# Substitutions in a minibinder against an Actinosynnema DUF732 protein

The target is a DUF732 domain-containing protein from Actinosynnema.

Target sequence: MALVGGCAQEAPPSPSPRAVGVVASTTTTPRPSGLPPAPDDATTRAYITALDVIDPRITGGKTDKAVLKGRELCVDVPVMGNDQVRLTALVRERFSPPNDPEALDSRTAASVLSVVREHLCPDY

Starting binder sequence: QGFFAGLSELVKYVIRRLYFDYKNYGYYRSRRSRRRAVRFYARYFGFSRRQQRLLLIVARHISEFRNYDADDFLDEFERRYGDLF

Predicted complex (target, then binder):
């Protein structure tokens, strides 16, 4: 029985699957061409309602700003390489009230990120 | 309608991100850190030299602003420094 170096602790990520006939089939984060489009009224209401359920201080009753912050967070997703830890830290700092950057805990920030991705940019 | 209203959405996103990061983390206090941040975003989004120079000017003056949200920061920056552009 030969134990050949127990130091193989790298777990490389799985290769991407099949994109038939598509040259841009790499799994790299695509470079965004801009913010996701402004949502329609129904999507906006669902997005704001979901944020208010988490904590009404997140929107502060300012729908247009909350939508803009969410659309900009969508750009952060590819910029951060879809790193959930970094994204939730960024959410805590961008969606907490001014001058209180720790108002949201990490669990709450993860919920906010999920709401943003689900309503504003599911394809990012 | 000011100069900043005509900027692309991605340039305005980067301006807001630079201000937020400075305000919350104290980033961009050195010339080197500002240049590195601007080069990162320029490579990532494909910004022109003119856009990079604009971002460097913004980053250089960001520390003169306090207690603004990012939208108010953009308006106040334009009011104070719009003639540089």
């Amino acid at each position: 029985m030969a134990l050949v170096g127990g130091c193989a602790q790298e777990a490389p990520p799985s290769p991407s699957p099949r994109a038939v006939g598509v040259v841009a089939s790499t799994t790299t984060t695509p470079r965004p061409s801009g913010l996701p489009p402004a949502p329609d009224d129904a999507t906006t209401r669902a997005y704001i309602t979901a944020l208010d359920v988490i904590d009404p201080r997140i929107t502060g009753g300012k729908t247009d700003k909350a939508v803009l912050k969410g659309r900009e967070l969508c750009v952060d997703v590819p910029v951060m390489g879809n790193d959930q830890v970094r994204l939730t830290a960024l959410v805590r700092e961008r969606f907490s009230p001014p001058n209180d950057p720790e108002a949201l805990d990490s669990r709450t920030a993860a919920s906010v990120l999920s709401v943003v991705r689900e309503h504003l940019c599911p394809d990012y | 309608q000011g100069f900043f209203a005509g900027l692309s959405e991605l340039v305005k996103y980067v301006i807001r991100r630079l201000y937020f990061d400075y305000k919350n983390y104290g980033y961009y206090r050195s010339r080197r850190s500002r240049r590195r941040a601007v080069r990162f975003y320029a490579r990532y989004f494909g910004f022109s030299r003119r856009q990079q120079r604009l971002l460097l000017i913004v980053a250089r003056h960001i520390s003169e602003f306090r207690n603004y949200d990012a939208d108010d920061f953009l308006d106040e920056f334009e009011r104070r420094y719009g003639d540089l552009f």

All structures and binding outcomes here are computed, and none has been measured.

## 1. Tyr25Ala

Tyr25, on the binder's first helix, rests against target Glu93, and this candidate cuts it back to alanine. The predicted effect is neutral, so the starting design stays. Ala25 has no lasting contact, while the binder shifts and brings its Leu10 against target Leu35. Either the ring contributes little or the new packing makes up for it.

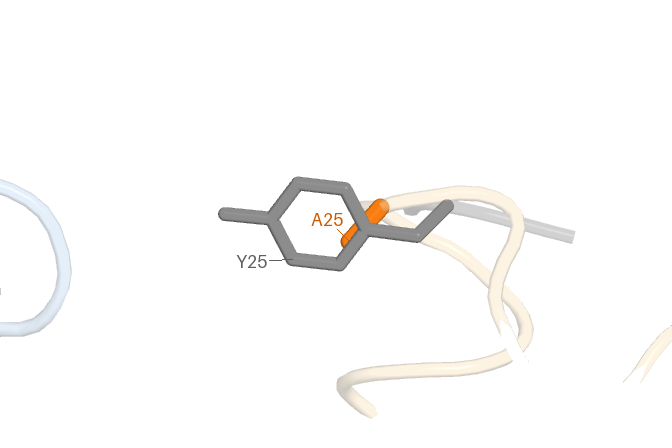
Tyr25Ala, with the old binder laid onto the new pose; old side chains are gray, new ones orange, and target residues blue when close enough to appear, which none is here. In every panel, a dashed line is a polar contact in that particular model; the text goes by what most predictions agree on, which may be fewer bonds.

## 2. Glu9Lys

Binder Glu9, also on helix 1, forms a salt bridge with target Arg71, and lysine reverses its charge. The candidate is predicted to bind far more weakly and is dropped. It cannot be placed reliably on the target, probably because an attractive pair has become a repulsive one.

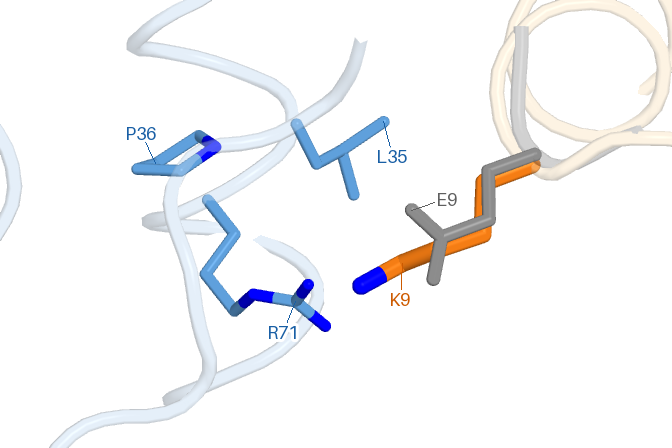
Glu9Lys laid onto the earlier pose, beside target Leu35, Pro36 and Arg71.

## 3. Ala37Ser and Asp69Asn

Ala37, on binder helix 2, has no stable contact with the target, whereas Asp69, in a binder loop, pairs with target Lys65. Together the substitutions are computed to be favorable, and this becomes the best design so far.

Ser37 grazes target Pro13, and Asn69 gives up the salt bridge. The binder resettles so that its Lys23 pairs with target Glu93, while its Phe20 leaves target Arg94, its Phe40 leaves target Val79, and its Tyr44 loses a hydrogen bond to the backbone of target Pro78. The new charge pair may outweigh these losses, but neither substitution can be credited alone.

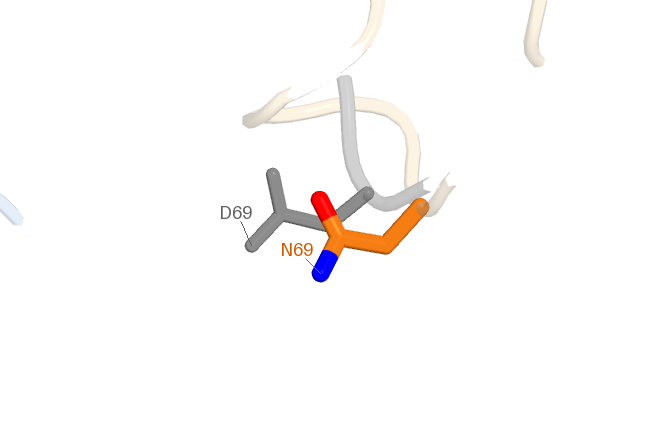
Asp69Asn, with the old binder laid onto the new pose and no target residue in range.

## 4. Asp21Gln

Asp21, on binder helix 1, only brushes target Pro13. With neutral glutamine in its place the predicted effect is positive, and the substitution is carried forward.

Gln21 holds no contact of its own. One turn away, however, binder Arg17 now forms a salt bridge with target Glu72 and lies against target Asp76, although it also nears the positive target Arg94. Removing a neighboring carboxylate may free the arginine to engage the target's acids.

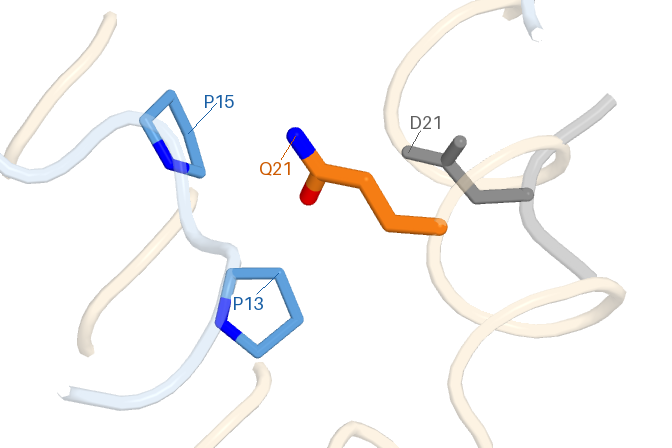
Asp21Gln near target Pro13 and Pro15.

## 5. Ile57Thr

Ile57 sits on binder helix 3 and does not engage the target. Predicted binding is essentially unchanged with the smaller, more polar threonine, which is not kept. Thr57 is likewise out of contact, as fits a position outside the interface.

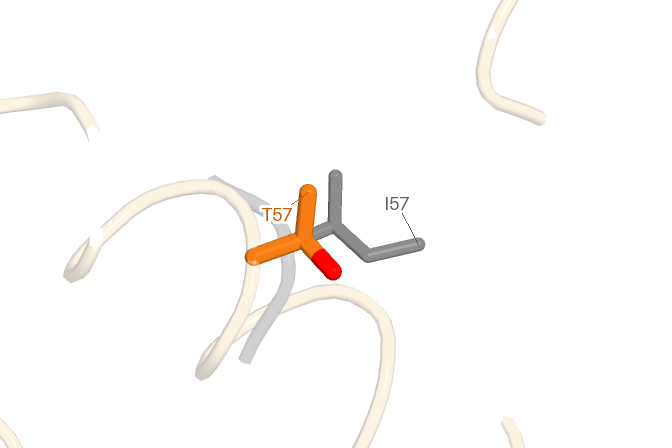
Ile57Thr, with no target residue near enough to draw.

## 6. Gln21Asp and Ala70Ser

This candidate restores aspartate at binder position 21, where glutamine has no steady partner, and adds a hydroxyl to Ala70, which skims target Arg94 from binder helix 4. The pair is computed to be unfavorable and is discarded.

Asp21 finds no partner either, and Ser70 just reaches target Glu93. In the shifted pose, binder Arg17 loses its bridge to target Glu72 and its packing against target Asp76. This undoes the gains of candidate 4 and points to the aspartate, though this pair alone cannot clear the serine.

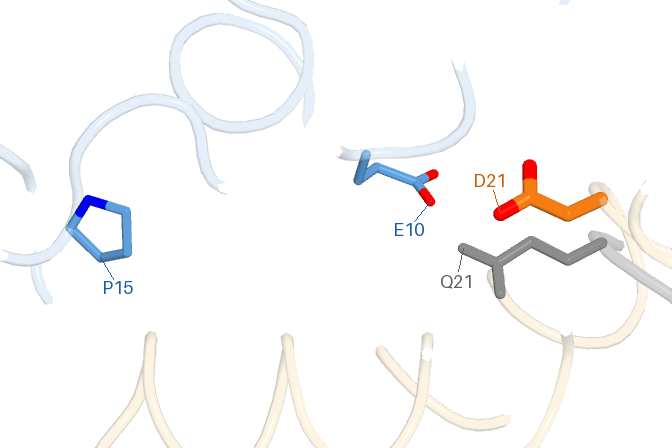
Gln21Asp with target Glu10 and Pro15.

## 7. Leu10Glu

Leu10, on binder helix 1, lies against Gly34 and Leu35 in a target loop. Putting glutamate there has no clear predicted effect, and leucine stays. Glu10 makes only glancing contact with the loop, but the binder moves so that its Tyr44 meets target Val75 and its Phe45 meets target Gly34. These rings may compensate for the lost packing.

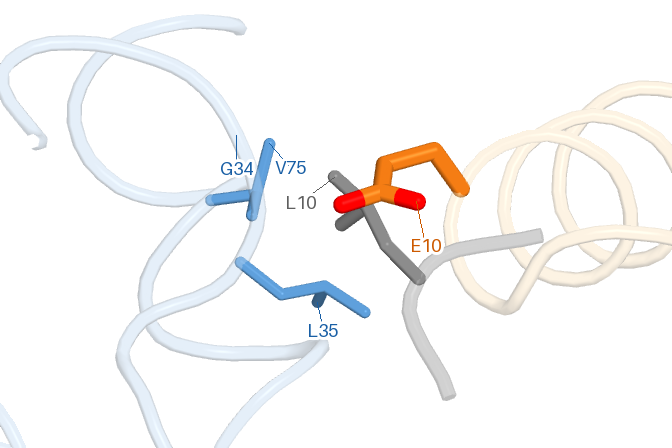
Leu10Glu beside target Gly34, Leu35 and Val75.

## 8. Arg17Trp and Arg43Thr

Binder Arg17 bridges target Glu72 and Asp76 and leans on target Leu90, while Arg43, on binder helix 2, has no persistent contact. The predicted effect of replacing both is strongly negative, and neither substitution is kept. No dependable pose emerges. The likelier cause is Trp17, a bulky, uncharged ring that cannot replace the salt bridges, although Thr43 may contribute.

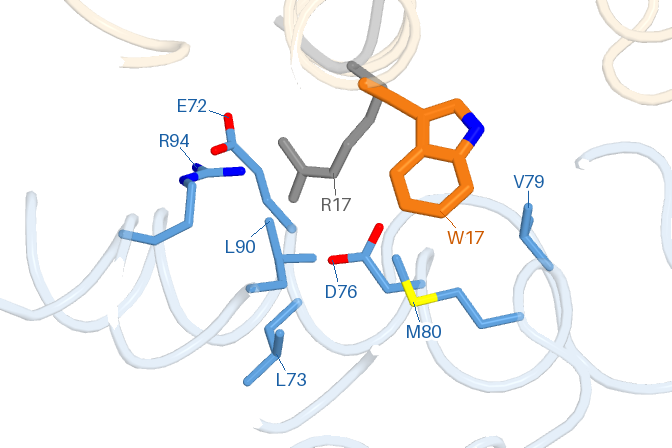
Arg17Trp among target residues including Glu72, Asp76, Leu90 and Arg94.

## 9. Ala70Ser

Binder Ala70, in slight contact with target Arg94, now becomes serine on its own. The candidate is predicted to bind about as tightly as the best design so far, which stands. Ser70 merely brushes target Glu93 and Arg94. Since the serine is harmless alone, Asp21 probably accounts for the loss in candidate 6.

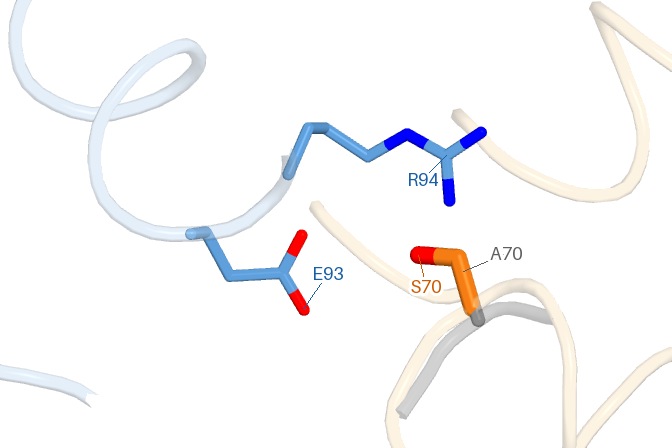
Ala70Ser next to target Glu93 and Arg94.

## 10. Tyr41Arg

Tyr41, on binder helix 2, makes only marginal contact with target Val79. Arginine here is computed to be highly unfavorable and is rejected. The model settles on no reliable pose, and so light a contact does not explain the loss. The ring may support the binder's own helix packing, or a charge may be poorly tolerated beside the nonpolar valine.

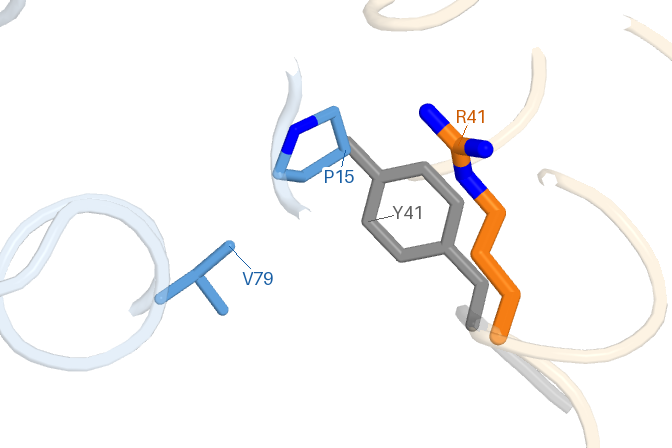
Tyr41Arg laid onto the earlier pose, with target Pro15 and Val79.

## 11. Lys23Arg and Tyr44Arg

Lys23, on binder helix 1, lies along target Glu93 and pairs with its charge, while Tyr44, on helix 2, covers target Val79. With arginine at both positions, the candidate is predicted to bind more weakly and is set aside.

Arg23 keeps the salt bridge but not the packing. Arg44 contacts target Pro78 and Val79 and donates a hydrogen bond to the Pro78 backbone. Elsewhere, binder Leu10 gains target Val75, and binder Arg17 stops packing against target Asp76. Holding a charge against nonpolar residues may cost more than the hydrogen bond returns, but the two substitutions cannot be separated.

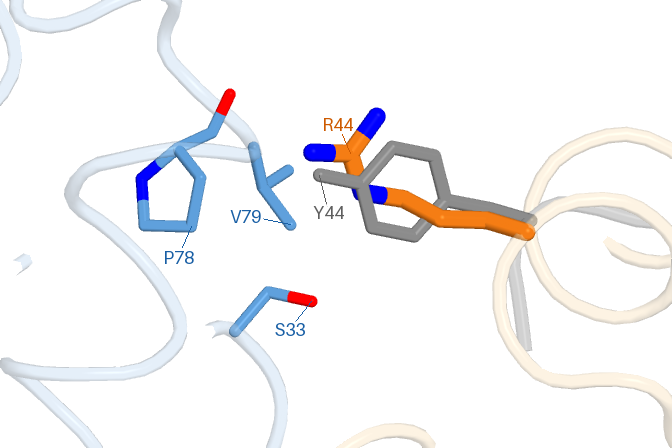
Tyr44Arg with target Ser33, Pro78 and Val79.

## 12. Phe20His

From binder helix 1, Phe20 presses against target Leu90 and Glu93. Histidine has a large negative predicted effect, so phenylalanine remains.

His20 sits against target Arg94 instead. As the binder shifts, its Leu10 picks up target Val75, but its Arg17 loses the bridge to target Glu72 and the packing against target Asp76. A smaller, polar ring probably suits the leucine less well, and the displacement seems to spread along the helix.

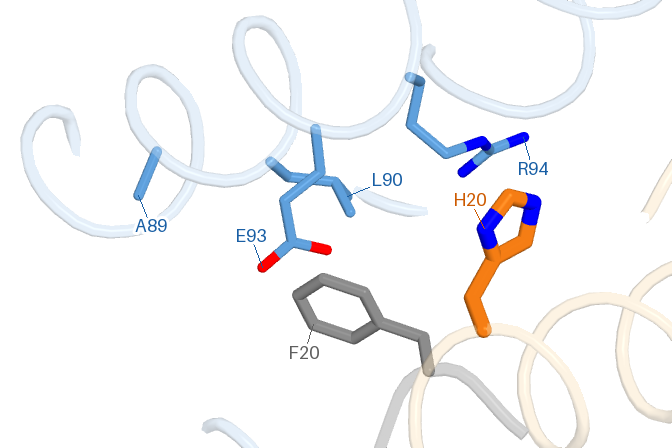
Phe20His beside target Ala89, Leu90, Glu93 and Arg94.

## 13. Gln51Glu and Asn67Pro

Neither Gln51, on binder helix 3, nor Asn67, in the following loop, has a steady target contact. Changing them to glutamate and proline is computed to be very unfavorable, and the pair is dropped.

The new residues also stay off the target, yet the pose moves and binder Arg17 again loses its bridge to target Glu72 and its packing against target Asp76. The effect looks indirect: proline may reshape the loop, or the added charge may disturb the helices.

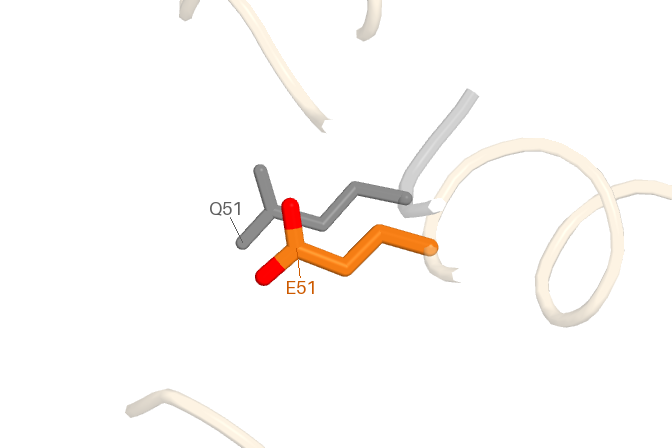
Gln51Glu, with no target residue within drawing distance.

## 14. Phe40Ile and Tyr44Trp

Phe40 and Tyr44, a turn apart on binder helix 2, both lie against target Val79 in the best design so far. This candidate shrinks the first and enlarges the second. It is predicted to bind much more weakly and is not kept.

Ile40 falls out of contact, and Trp44 lands on target Met80, Arg86, Ala89 and Leu90, while binder Glu9 comes off target Leu35. The tryptophan's new contacts apparently do not repay the lost fit around the valine, though either substitution could drive the move.

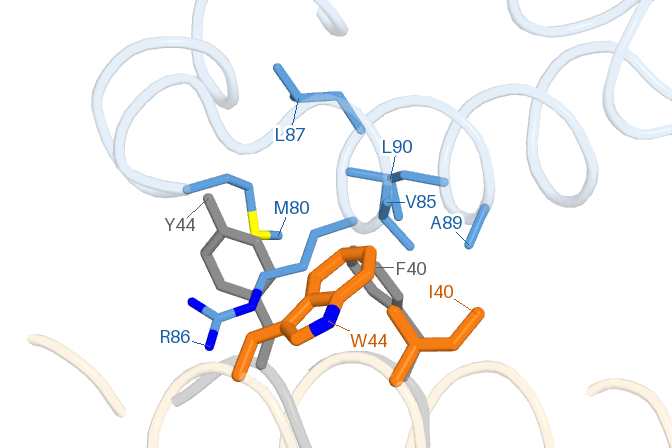
Tyr44Trp and Phe40Ile, with the old binder laid onto the new pose, near target residues including Met80, Arg86, Ala89 and Leu90.

## 15. Arg17Glu and Phe45Met

Binder Arg17, the partner of target Glu72 and Asp76, becomes an acid, and Phe45, which rests on target Val75 from binder helix 2, becomes a flexible methionine. The predicted effect is sharply negative, leaving the best design so far in place. There is no trustworthy pose to inspect. Repulsion between Glu17 and the target's acids would fit with candidate 8, but losing the ring may also matter.

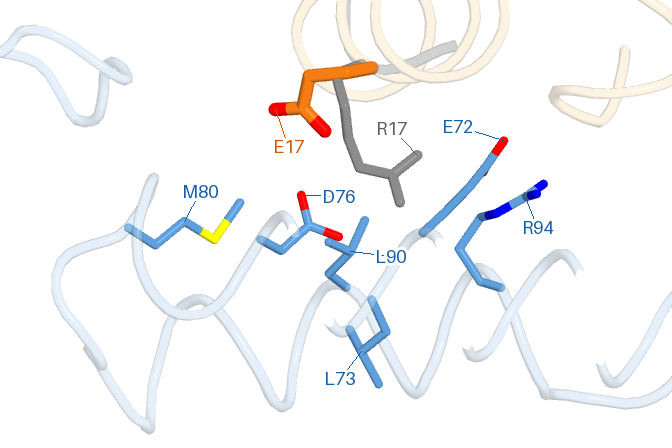
Arg17Glu laid onto the earlier pose, among target residues including Glu72, Asp76, Leu90 and Arg94.

## 16. Ser37Ala and Asn67Ala

Binder Ser37 on helix 2 and Asn67 in the loop, both now without lasting target contacts, become alanines. The combination is computed to be strongly unfavorable and is discarded.

The binder cannot be docked with confidence, and direct contacts offer no explanation. The starting design docks with Ala37, and both candidates that replace Asn67 fare badly, which suggests a structural role for the asparagine. Neither position is tested alone, however.

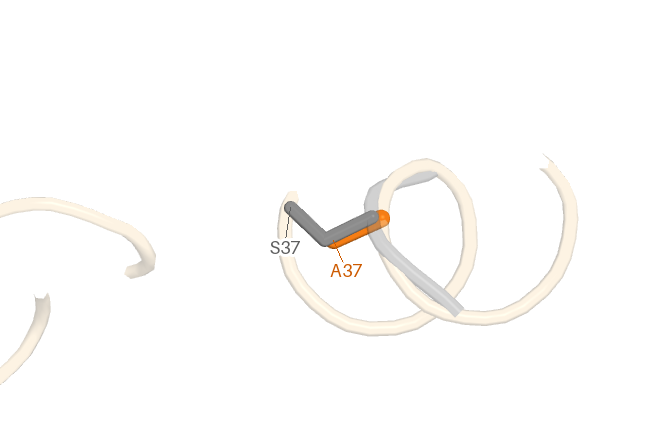
Ser37Ala laid onto the earlier pose, with no target residue close enough to show.

## The final design and what the target wants

The best design overall is candidate 4, carrying Asp21Gln, Ala37Ser and Asp69Asn. It is predicted to bind far more tightly than the starting design, with a confidently modelled interface.

Final binder sequence: QGFFAGLSELVKYVIRRLYFQYKNYGYYRSRRSRRRSVRFYARYFGFSRRQQRLLLIVARHISEFRNYNADDFLDEFERRYGDLF

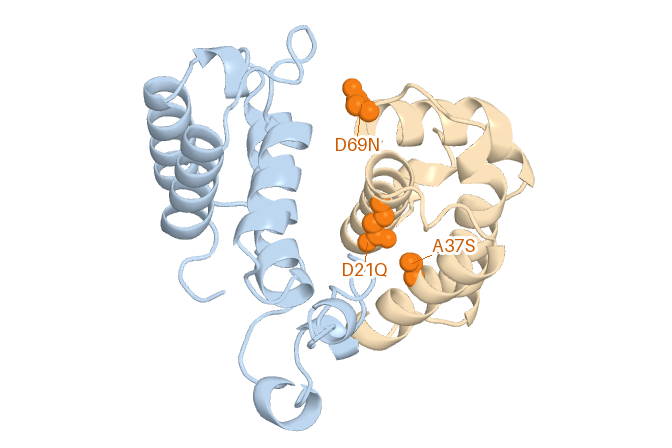
The final complex, with the target pale blue, the binder pale orange and the side chains that differ from the start as orange spheres.

The predictions favor a first helix that matches the target's charges: an acid at binder position 9 for target Arg71, arginine at 17 for target Glu72 and Asp76, and probably lysine at 23 for target Glu93. Position 20 does better with phenylalanine than histidine beside target Leu90, and position 21 with neutral glutamine than aspartate. Binder Tyr13 also hydrogen-bonds to target Asp76, and binder Arg16 and Asp71 pair with target Glu72 and Arg94 respectively, but their importance is untested.

On helix 2, the predictions favor keeping the aromatic set of Phe40, Tyr41, Tyr44 and Phe45 around target Val75 and Val79, although only Tyr41 is varied alone. Binder positions 10, 25, 57 and 70 tolerate the substitutions tried.

The modelled outcomes argue against reversing charges in the salt bridges, putting arginine into the aromatic set or resizing its side chains, and, less certainly, replacing binder Asn67. Positions outside the contact surface deserve attention too: none of the retained substitutions holds a steady target contact in the final design, and they appear to help by changing how other side chains meet the target.